Refining an antibody Fv against a glycosyltransferase 2-like protein

A lysine stood out on the target, a glycosyltransferase 2-like domain-containing protein from the Terrabacteria group, placing a positive charge beside an acidic loop and a neighbouring helix. The structures and outcomes described here were computed, not measured, and remain unverified predictions.

Target sequence: MPQVSIVTPCYNAEKFISKAIDSFRNQTFTDWEYIIVDDGSTDNSAEIVSHYMQLETRLKLVKQSNTGLCITRNNGLKASSP

Starting Fv: VH: EVQLVQSGPELKKPGASVKVSCKASGYTSTDSIINWVRQAPGQGLEWMGWIFTYDGIPTYADDFKGRFVFSLDTSVSTAYLQISSLKAEDTAVYYCERRSSADNWGQGTLVTVSS VL: DIQVTQSPSSLSASVGDRVTITCITSTDIVNDVNWYQQKPGKVPKLLISGASTLQPGVPSRFSGSGSGTDFTLTISSLQPEDVATYYCLQRYNLPKTFGQGTKVEIK

The two are predicted to dock like this:
Amino acid sequence: MPQVSIVTPCYNAEKFISKAIDSFRNQTFTDWEYIIVDDGSTDNSAEIVSHYMQLETRLKLVKQSNTGLCITRNNGLKASSP
Amino acid sequence: EVQLVQSGPELKKPGASVKVSCKASGYTSTDSIINWVRQAPGQGLEWMGWIFTYDGIPTYADDFKGRFVFSLDTSVSTAYLQISSLKAEDTAVYYCERRSSADNWGQGTLVTVSS
Amino acid sequence: DIQVTQSPSSLSASVGDRVTITCITSTDIVNDVNWYQQKPGKVPKLLISGASTLQPGVPSRFSGSGSGTDFTLTISSLQPEDVATYYCLQRYNLPKTFGQGTKVEIK
């Protein structure tokens, strides 16, 4: 069970998502999970997250149709570990 | 717009190796997923895997773990597919593909393996 | 792996006919399906992303629908230049998997 769950919405963020994931991987605190909720991206965003999931077991991806920021955050919270 | 230009057709004997190039022209982001897709003659499309240009780390579909190697040379904006120990069933067109806001396919490289 | 079953494997229709191609996935993939067109001797071309989003420059006679496990590509009025093999692709999970293709011909 991670002590901290980070939930981040994602839509067409291919230019930024690698740096965001790397910033969490470089933390001195290691007992975290990072849940990225992809809200129907049309770029490489979801593929990049999937790539990192093979290297980083603390990273999770939740995919959904484009439903907007509020619903996206709620779906990420439902996917987080208790 | 990014264009993907692949190397020309190859005729090889079983047991040989081949290296297919896929050069990106125009502007490219270092955060690109380059997919490799195979199409045997008269057959459908088959996803082989990808390489992420940011870190150069490849991902392979299970059937392509082993003899198939993806690599990059970022100094010339080129992705490579190397196939070792060629078999007759490796005869196919090999495509590179970059998915972003616009879909970009290389023109394909026919590799023919014949004794 | 997510299995993708495409039907029919081939069809023959007249110019002006409505054509429907279906793609069924073994698990719920929300809407994470792309449709590709490959004309004879040509490279594949993306027509539709995200089950229903028509790509720029694609004629409006093409449309996509569906979610979950059942997806449909429709050509509302078949034209001679639509002779091609059509593929669906699930990109929800790795490995990405194509349907086996649907060859569309003119009678």
């Amino acid at each position: 069970m991670p002590q901290v769950s980070i939930v981040t919405p994602c839509y067409n963020a291919e230019k930024f998502i690698s740096k965001a994931i790397d910033s969490f991987r470089n933390q001195t605190f290691t007992d975290w999970e990072y849940i990225i909720v992809d809200d129907g991206s049309t770029d490489n965003s979801a593929e990049i997250v999937s790539h990192y999931m093979q290297l980083e077991t603390r990273l999770k991806l939740v995919k959904q149709s484009n439903t907007g920021l509020c619903i996206t955050r709620n779906n990420g919270l439902k996917a987080s570990s208790p | 717009e990014v264009q993907l230009v692949q190397s020309g057709p190859e005729l090889k004997k079983p047991g040989a190796s081949v290296k297919v190039s896929c050069k990106a022209s125009g502007y490219t982001s270092t955060d690109s997923i380059i997919n490799w897709v195979r199409q045997a003659p008269g057959q459908g499309l088959e996803w082989m895997g990808w390489i992420f240009t940011y870190d150069g780390i490849p991902t392979y579909a299970d059937d392509f773990k082993g003899r198939f190697v993806f690599s990059l040379d970022t100094s010339v904006s080129t992705a490579y597919l190397q196939i070792s120990s060629l078999k007759a069933e490796d005869t196919a067109v090999y495509y590179c593909e970059r998915r972003s806001s616009a879909d970009n396919w290389g023109q394909g490289t026919l590799v023919t393996v014949s004794s | 792996d997510i299995q993708v079953t495409q039907s029919p494997s081939s069809l023959s229709a007249s110019v002006g006919d409505r054509v429907t191609i279906t793609c069924i996935t073994s698990t719920d993939i929300v809407n994470d399906v792309n449709w590709y067109q490959q004309k004879p001797g040509k490279v594949p071309k993306l027509l539709i992303s995200g089950a229903s989003t028509l790509q720029p420059g694609v004629p409006s006679r093409f449309s996509g629908s569906g979610s979950g496990t059942d997806f449909t590509l429709t050509i509302s009025s078949l034209q001679p230049e639509d002779v091609a093999t059509y593929y669906c692709l699930q990109r929800y999970n790795l490995p990405k998997t194509f349907g086996q293709g649907t060859k569309v011909e003119i009678k």

Numbering runs sequentially along each chain. Antibody residues are marked VH or VL, and all others belong to the target. Each step was compared with the incumbent, the best design so far.

Step 1 changed VH serine 100 to glycine, VL asparagine 31 to threonine and VL aspartate 32 to tyrosine. The old residues had hydrogen-bonded to Glu14, touched Ser65 and salt-bridged Lys63, respectively. The variant was predicted to bind more strongly and became the incumbent. The glycine and threonine made little contact, but VL Tyr32 lay against Gly40 and Lys63, hydrogen-bonding to Asp38 and the loop backbone. A ring with a polar tip plausibly suited this loop, although no substitution was tested alone.

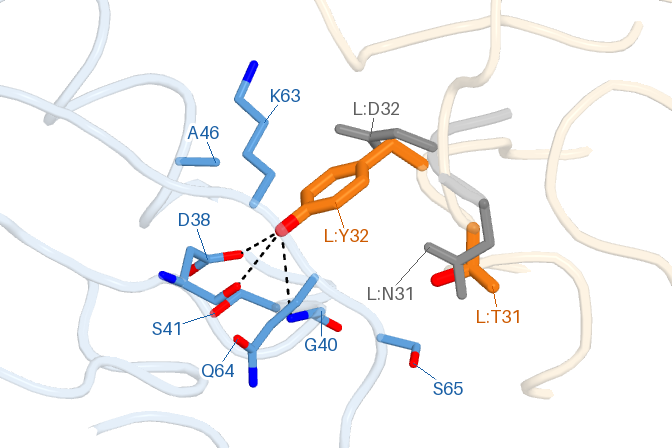
VL aspartate 32 to tyrosine and asparagine 31 to threonine near Asp38, Gly40 and Lys63, with old side chains gray, new ones orange and target residues blue. Each close-up shows one of several predicted models, with close polar atoms joined by dashes; the discussion ignores those that don't recur across predictions.

Step 2 changed VH arginine 99 to serine, VH serine 101 to lysine and VL arginine 91 to serine. VH Arg99 had bonded to Thr42 and Asn44, VH Ser101 had grazed Glu14, and VL Arg91 had bound Glu47 and the Ser41 and Asp43 backbone. Predicted binding fell. VH Ser99 bonded to Asn44 and Glu47, and VH Lys101 met Asp43, but VL Ser91 lost the arginine's network, a likely cost.

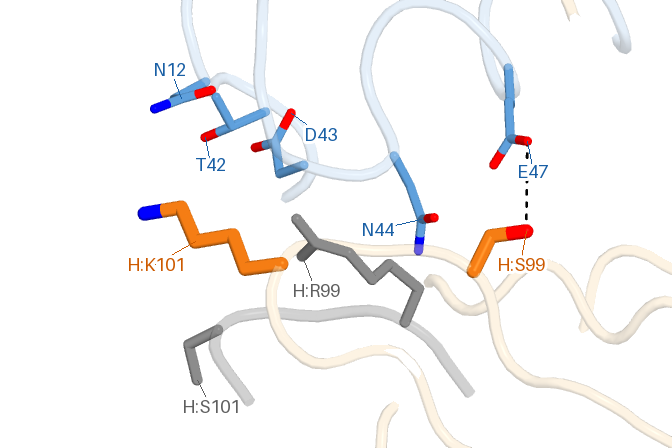
VH arginine 99 to serine and serine 101 to lysine near Thr42, Asp43, Asn44 and Glu47.

Step 3 changed VH aspartate 31 to serine, VH phenylalanine 52 to tyrosine and VL asparagine 93 to aspartate. The aspartate had brushed the site, the phenylalanine had rested on Ile48, His51 and Tyr52, and the asparagine had bonded to Lys63. The changes seemed to help modelled binding and were kept. VH Ser31 made no lasting contact, VH Tyr52 added a hydrogen bond to Ser18, and VL Asp93 salt-bridged Lys63. Either polar addition may have contributed.

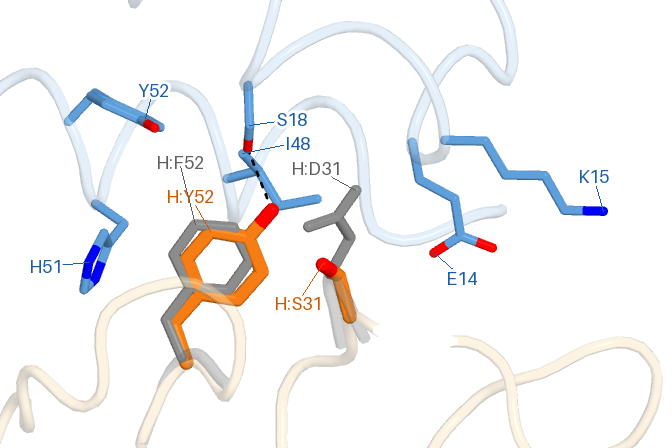
VH phenylalanine 52 to tyrosine and aspartate 31 to serine near Ser18, Ile48 and His51.

Step 4 changed VL tyrosine 32 to glutamine, leucine 94 to aspartate and lysine 96 to leucine, at positions that held the Asp38 loop, grazed Gln54 and salt-bridged Glu47. Per the model, affinity dropped sharply. VL Asp94 bonded to Gln54, but the other new residues disengaged, probably a poor trade.

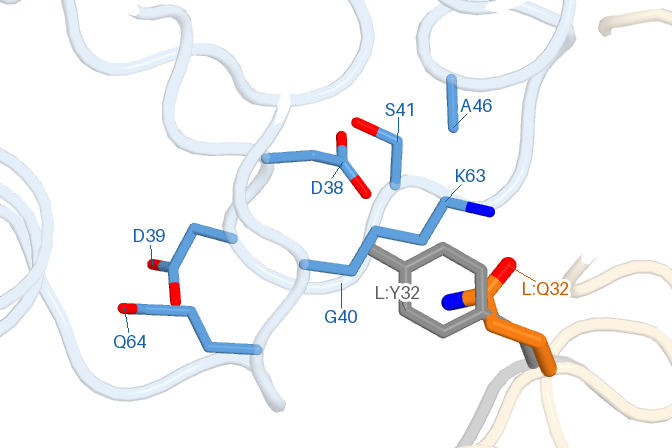
VL tyrosine 32 to glutamine near Asp38, Gly40 and Lys63.

Step 5 changed VH isoleucine 57 to threonine, VL tyrosine 32 to methionine and VL glycine 50 to arginine. These had touched His51 and Leu55, the Asp38 loop and, faintly, Thr42. The prediction flagged a large affinity loss. VH Thr57 lost Leu55, and VL Met32 kept only Lys63. VL Arg50 salt-bridged Asp38 and reached the loop backbone, apparently without compensating.

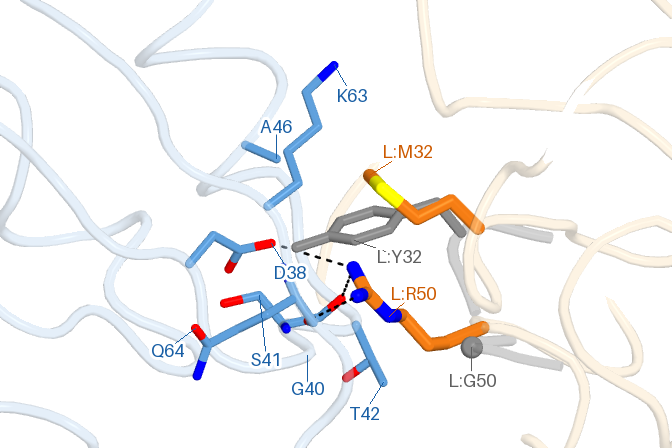
VL tyrosine 32 to methionine and glycine 50 to arginine near Asp38, Gly40 and Gln64.

Step 6 changed VH tyrosine 52 to threonine, VL serine 49 to aspartate and VL leucine 94 to isoleucine. The tyrosine had spanned Ser18, Ile48 and His51, the framework serine had touched Thr42, and the leucine had skimmed Gln54. The variant performed far worse in the model. VH Thr52 reached only His51, suggesting it was too short, and neither VL substitution added contacts.

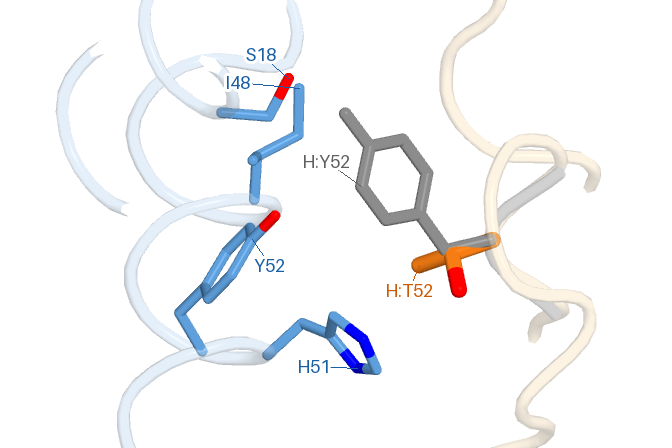
VH tyrosine 52 to threonine near Ser18, Ile48 and His51.

Step 7 changed VH tyrosine 52 to glycine, VH isoleucine 57 to glycine and VL glycine 50 to valine. Both VH residues had covered His51, while the VL glycine had brushed Thr42. Binding was expected to be much weaker. VL Val50 settled against Thr42, but the glycines probably left the helix face poorly covered.

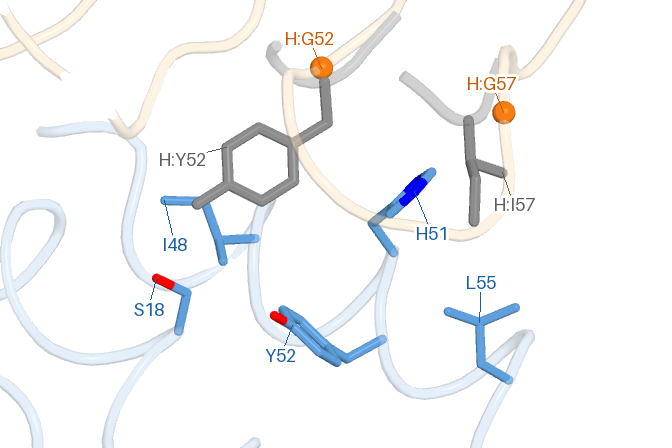
VH tyrosine 52 and isoleucine 57, each to glycine, near Ile48, His51 and Leu55.

Step 8 changed VH tyrosine 52 to histidine, VL tyrosine 32 to leucine and VL tyrosine 92 to glutamate. The first had leaned on Ile48 and His51, the others on Lys63. Predicted binding was greatly reduced. The model could not place the Fv reliably, so no contacts explained the result.

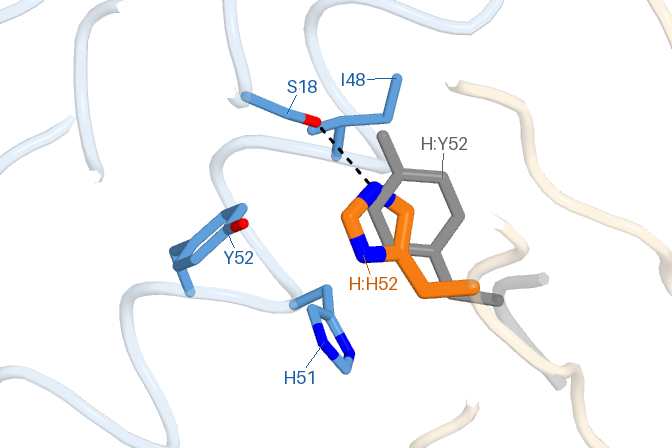
VH tyrosine 52 to histidine near Ser18, Ile48 and His51.

Step 9 changed VH tyrosine 52 to asparagine, VL serine 49 to arginine and VL arginine 91 to histidine, whose original partners included Ile48, Thr42 and Glu47, respectively. The changes seemed to hurt modelled binding badly. VH Asn52 kept the Ser18 bond without the helix contacts, suggesting that bond was insufficient. VL Arg49 still touched Thr42, while VL His91 hydrogen-bonded to Glu47 but lost the salt bridge and backbone bonds.

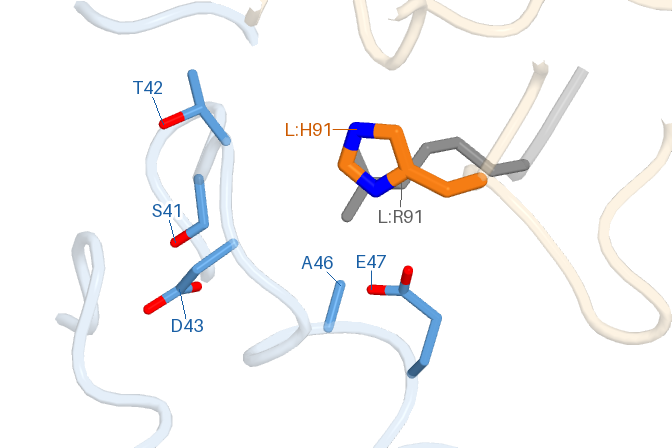
VL arginine 91 to histidine near Ser41, Asp43 and Glu47.

Step 10 changed VH isoleucine 33 to methionine, VH tyrosine 52 to isoleucine and VL serine 49 to asparagine. These had contacted Asn44 and Ile48, the patch from Ser18 to His51, and Thr42. Per the model, affinity declined. VH Met33 added Glu47 and VL Asn49 bonded to the Thr42 backbone, but VH Ile52 kept only His51, perhaps outweighing both gains.

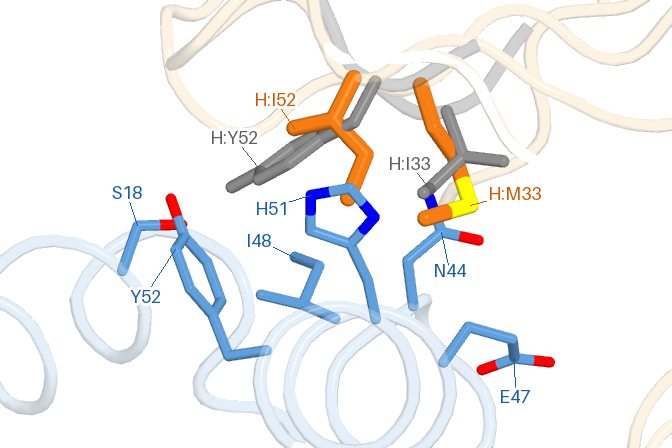
VH isoleucine 33 to methionine and tyrosine 52 to isoleucine near Asn44, Ile48 and His51.

Step 11 changed VH isoleucine 33 to leucine, VH tyrosine 54 to arginine and VL valine 30 to alanine. Their partners had been Asn44 and Ile48, Ser18 and Asp22, and Gln64 and Ser65. The prediction indicated essentially unchanged affinity, and the incumbent stayed. VH Leu33 added Glu47 and VH Arg54 salt-bridged Asp22, while VL Ala30 lost Ser65. Gains and losses may have cancelled.

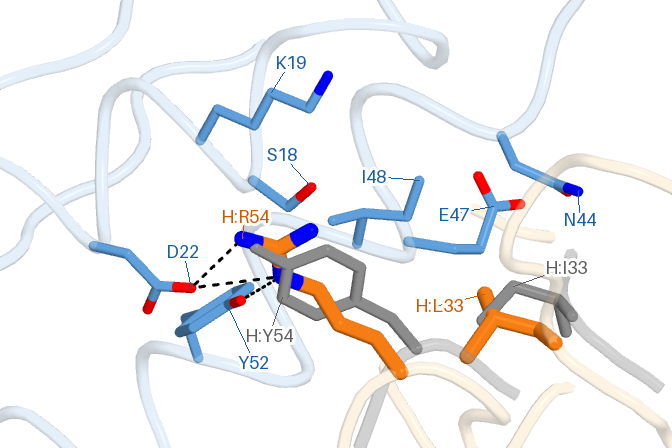
VH tyrosine 54 to arginine and isoleucine 33 to leucine near Asp22, Glu47 and Ile48.

Step 12 changed VH isoleucine 33 to leucine, VH arginine 99 to serine and VL glutamine 55 to histidine. The isoleucine had touched Asn44 and Ile48, the arginine had bonded to the Thr42 backbone, and the glutamine had no lasting partner. The variant performed better in the model and became the incumbent. VH Ser99 and Gly100 bonded to Asn44, VH Leu33 lay against Asn44 and Glu47, and VL His55 stayed unengaged. The smaller serine may have let CDR-H3 settle, this time with VL Arg91 intact, unlike in step 2.

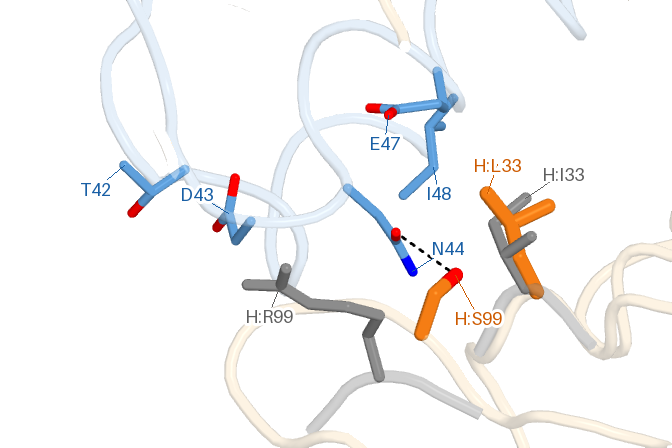
VH isoleucine 33 to leucine and arginine 99 to serine near Thr42, Asn44 and Glu47.

Step 13 changed VH tyrosine 52 to arginine, VL tyrosine 32 to arginine and VL aspartate 93 to glutamate, at positions that covered Ile48, held the Asp38 loop and salt-bridged Lys63. Binding was predicted to be far weaker. VH Arg52 kept Ser18 but lost Ile48, VL Arg32 salt-bridged Asp38 but lost the backbone bonds, and VL Glu93 merely grazed Lys63. Shape seemingly mattered more than complementary charge.

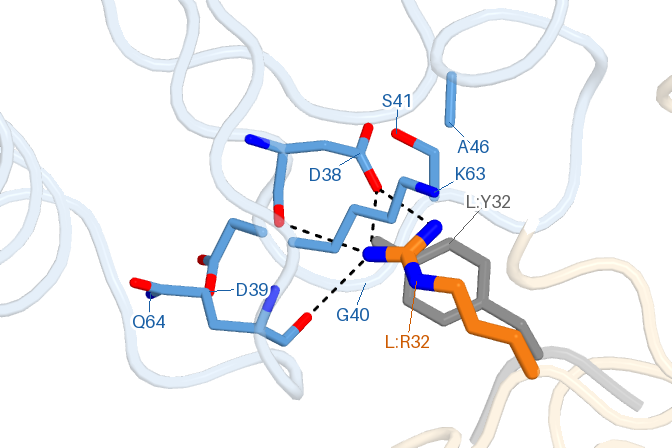
VL tyrosine 32 to arginine near Asp38, Gly40 and Lys63.

Step 14 changed VL tyrosine 32 to histidine, glycine 50 to aspartate and tyrosine 92 to tryptophan. These had held the Asp38 loop, brushed Thr42 and bound Lys63. Computed binding fell steeply. VL Trp92 preserved its contacts and VL Asp50 touched Thr42, but VL His32 hardly reached Asp38, so a smaller ring was probably inadequate.

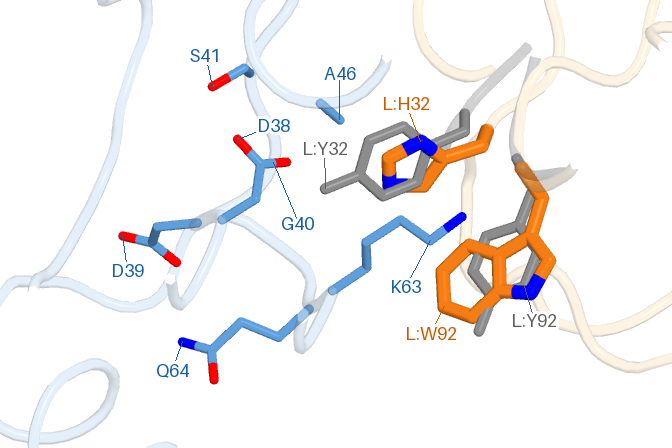
VL tyrosine 32 to histidine and tyrosine 92 to tryptophan near Asp38 and Lys63.

Step 15 changed VH tryptophan 50 to leucine, VH tyrosine 54 to arginine and VL tyrosine 32 to glutamine, whose partners had included Glu47, Asp22 and Asp38, respectively. The changes seemed to hurt predicted binding. VH Arg54 again salt-bridged Asp22, but VH Leu50 drew away and VL Gln32 bonded only to the Ser41 backbone. The missing rings were the likelier cause.

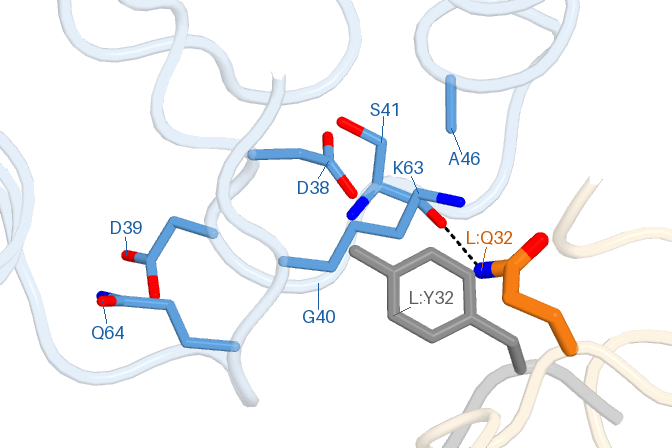
VL tyrosine 32 to glutamine near Asp38, Gly40 and Ser41.

Step 16 changed VH leucine 33 to lysine, tryptophan 50 to tyrosine and isoleucine 57 to serine. Together these had covered Asn44, Glu47, His51 and Leu55. Per the model, affinity dropped heavily. VH Lys33 salt-bridged Glu47, but the other replacements only skimmed His51, suggesting that charge could not replace nonpolar coverage.

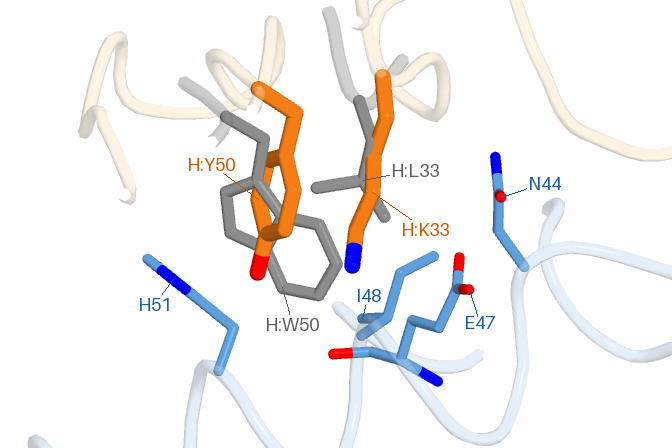
VH leucine 33 to lysine and tryptophan 50 to tyrosine near Glu47 and His51.

Step 17 changed VH leucine 33 to asparagine, VL serine 49 to arginine and VL aspartate 93 to tyrosine. These had contacted Asn44 and Glu47, Thr42, and Lys63. The prediction flagged an affinity loss. VH Asn33 and VL Arg49 hydrogen-bonded to Asn44 and Thr42, but the asparagine lost Glu47 and VL Tyr93 gave up the Lys63 salt bridge, both plausible costs.

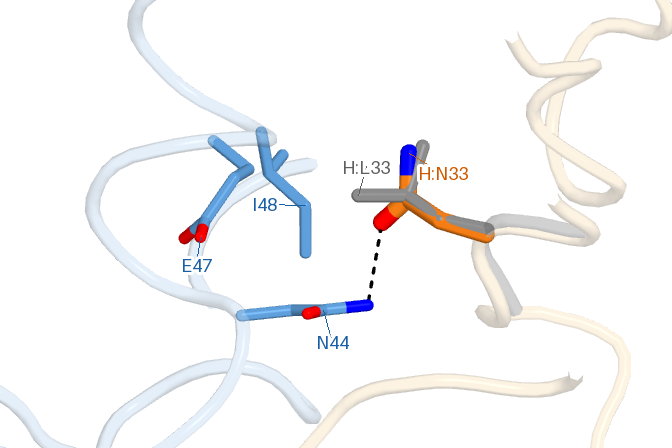
VH leucine 33 to asparagine near Asn44, Glu47 and Ile48.

The best design came from step 12 and also carried the substitutions of steps 1 and 3. It was predicted to bind far better than the starting Fv, with a confidently modelled interface.

Final Fv: VH: EVQLVQSGPELKKPGASVKVSCKASGYTSTSSLINWVRQAPGQGLEWMGWIYTYDGIPTYADDFKGRFVFSLDTSVSTAYLQISSLKAEDTAVYYCERSGSADNWGQGTLVTVSS VL: DIQVTQSPSSLSASVGDRVTITCITSTDIVTYVNWYQQKPGKVPKLLISGASTLHPGVPSRFSGSGSGTDFTLTISSLQPEDVATYYCLQRYDLPKTFGQGTKVEIK

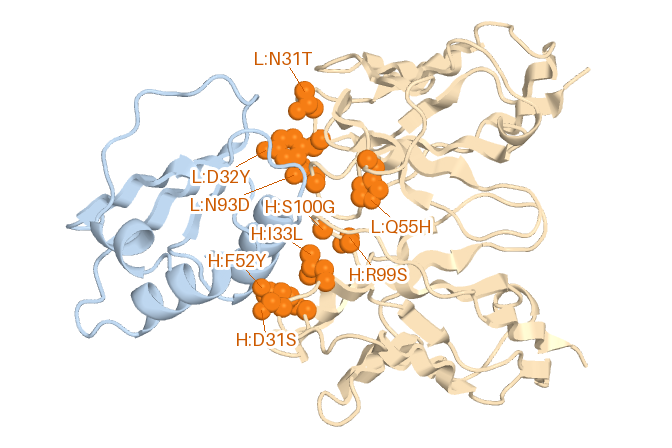
The final complex, with the target pale blue, the Fv pale orange and side chains differing from the start as orange spheres.

The predictions favored tyrosine at VL 32, against the Asp38 loop and Lys63, and at VH 52, spanning Ser18, Ile48 and His51. Both positions seemed to need a flat ring with a hydrogen-bonding tip. Every variant replacing either tyrosine fared worse, though always alongside other substitutions.

Around those anchors, the predictions favored VL Arg91 for Glu47 and the loop backbone, VL Asp93 for Lys63, and small residues at VH 99 and 100 beside Asn44. Along the helix they favored nonpolar bulk from VH Leu33, Trp50 and Ile57. They argued against shrinking that coverage, or giving up a well-fitted ring for a new salt bridge.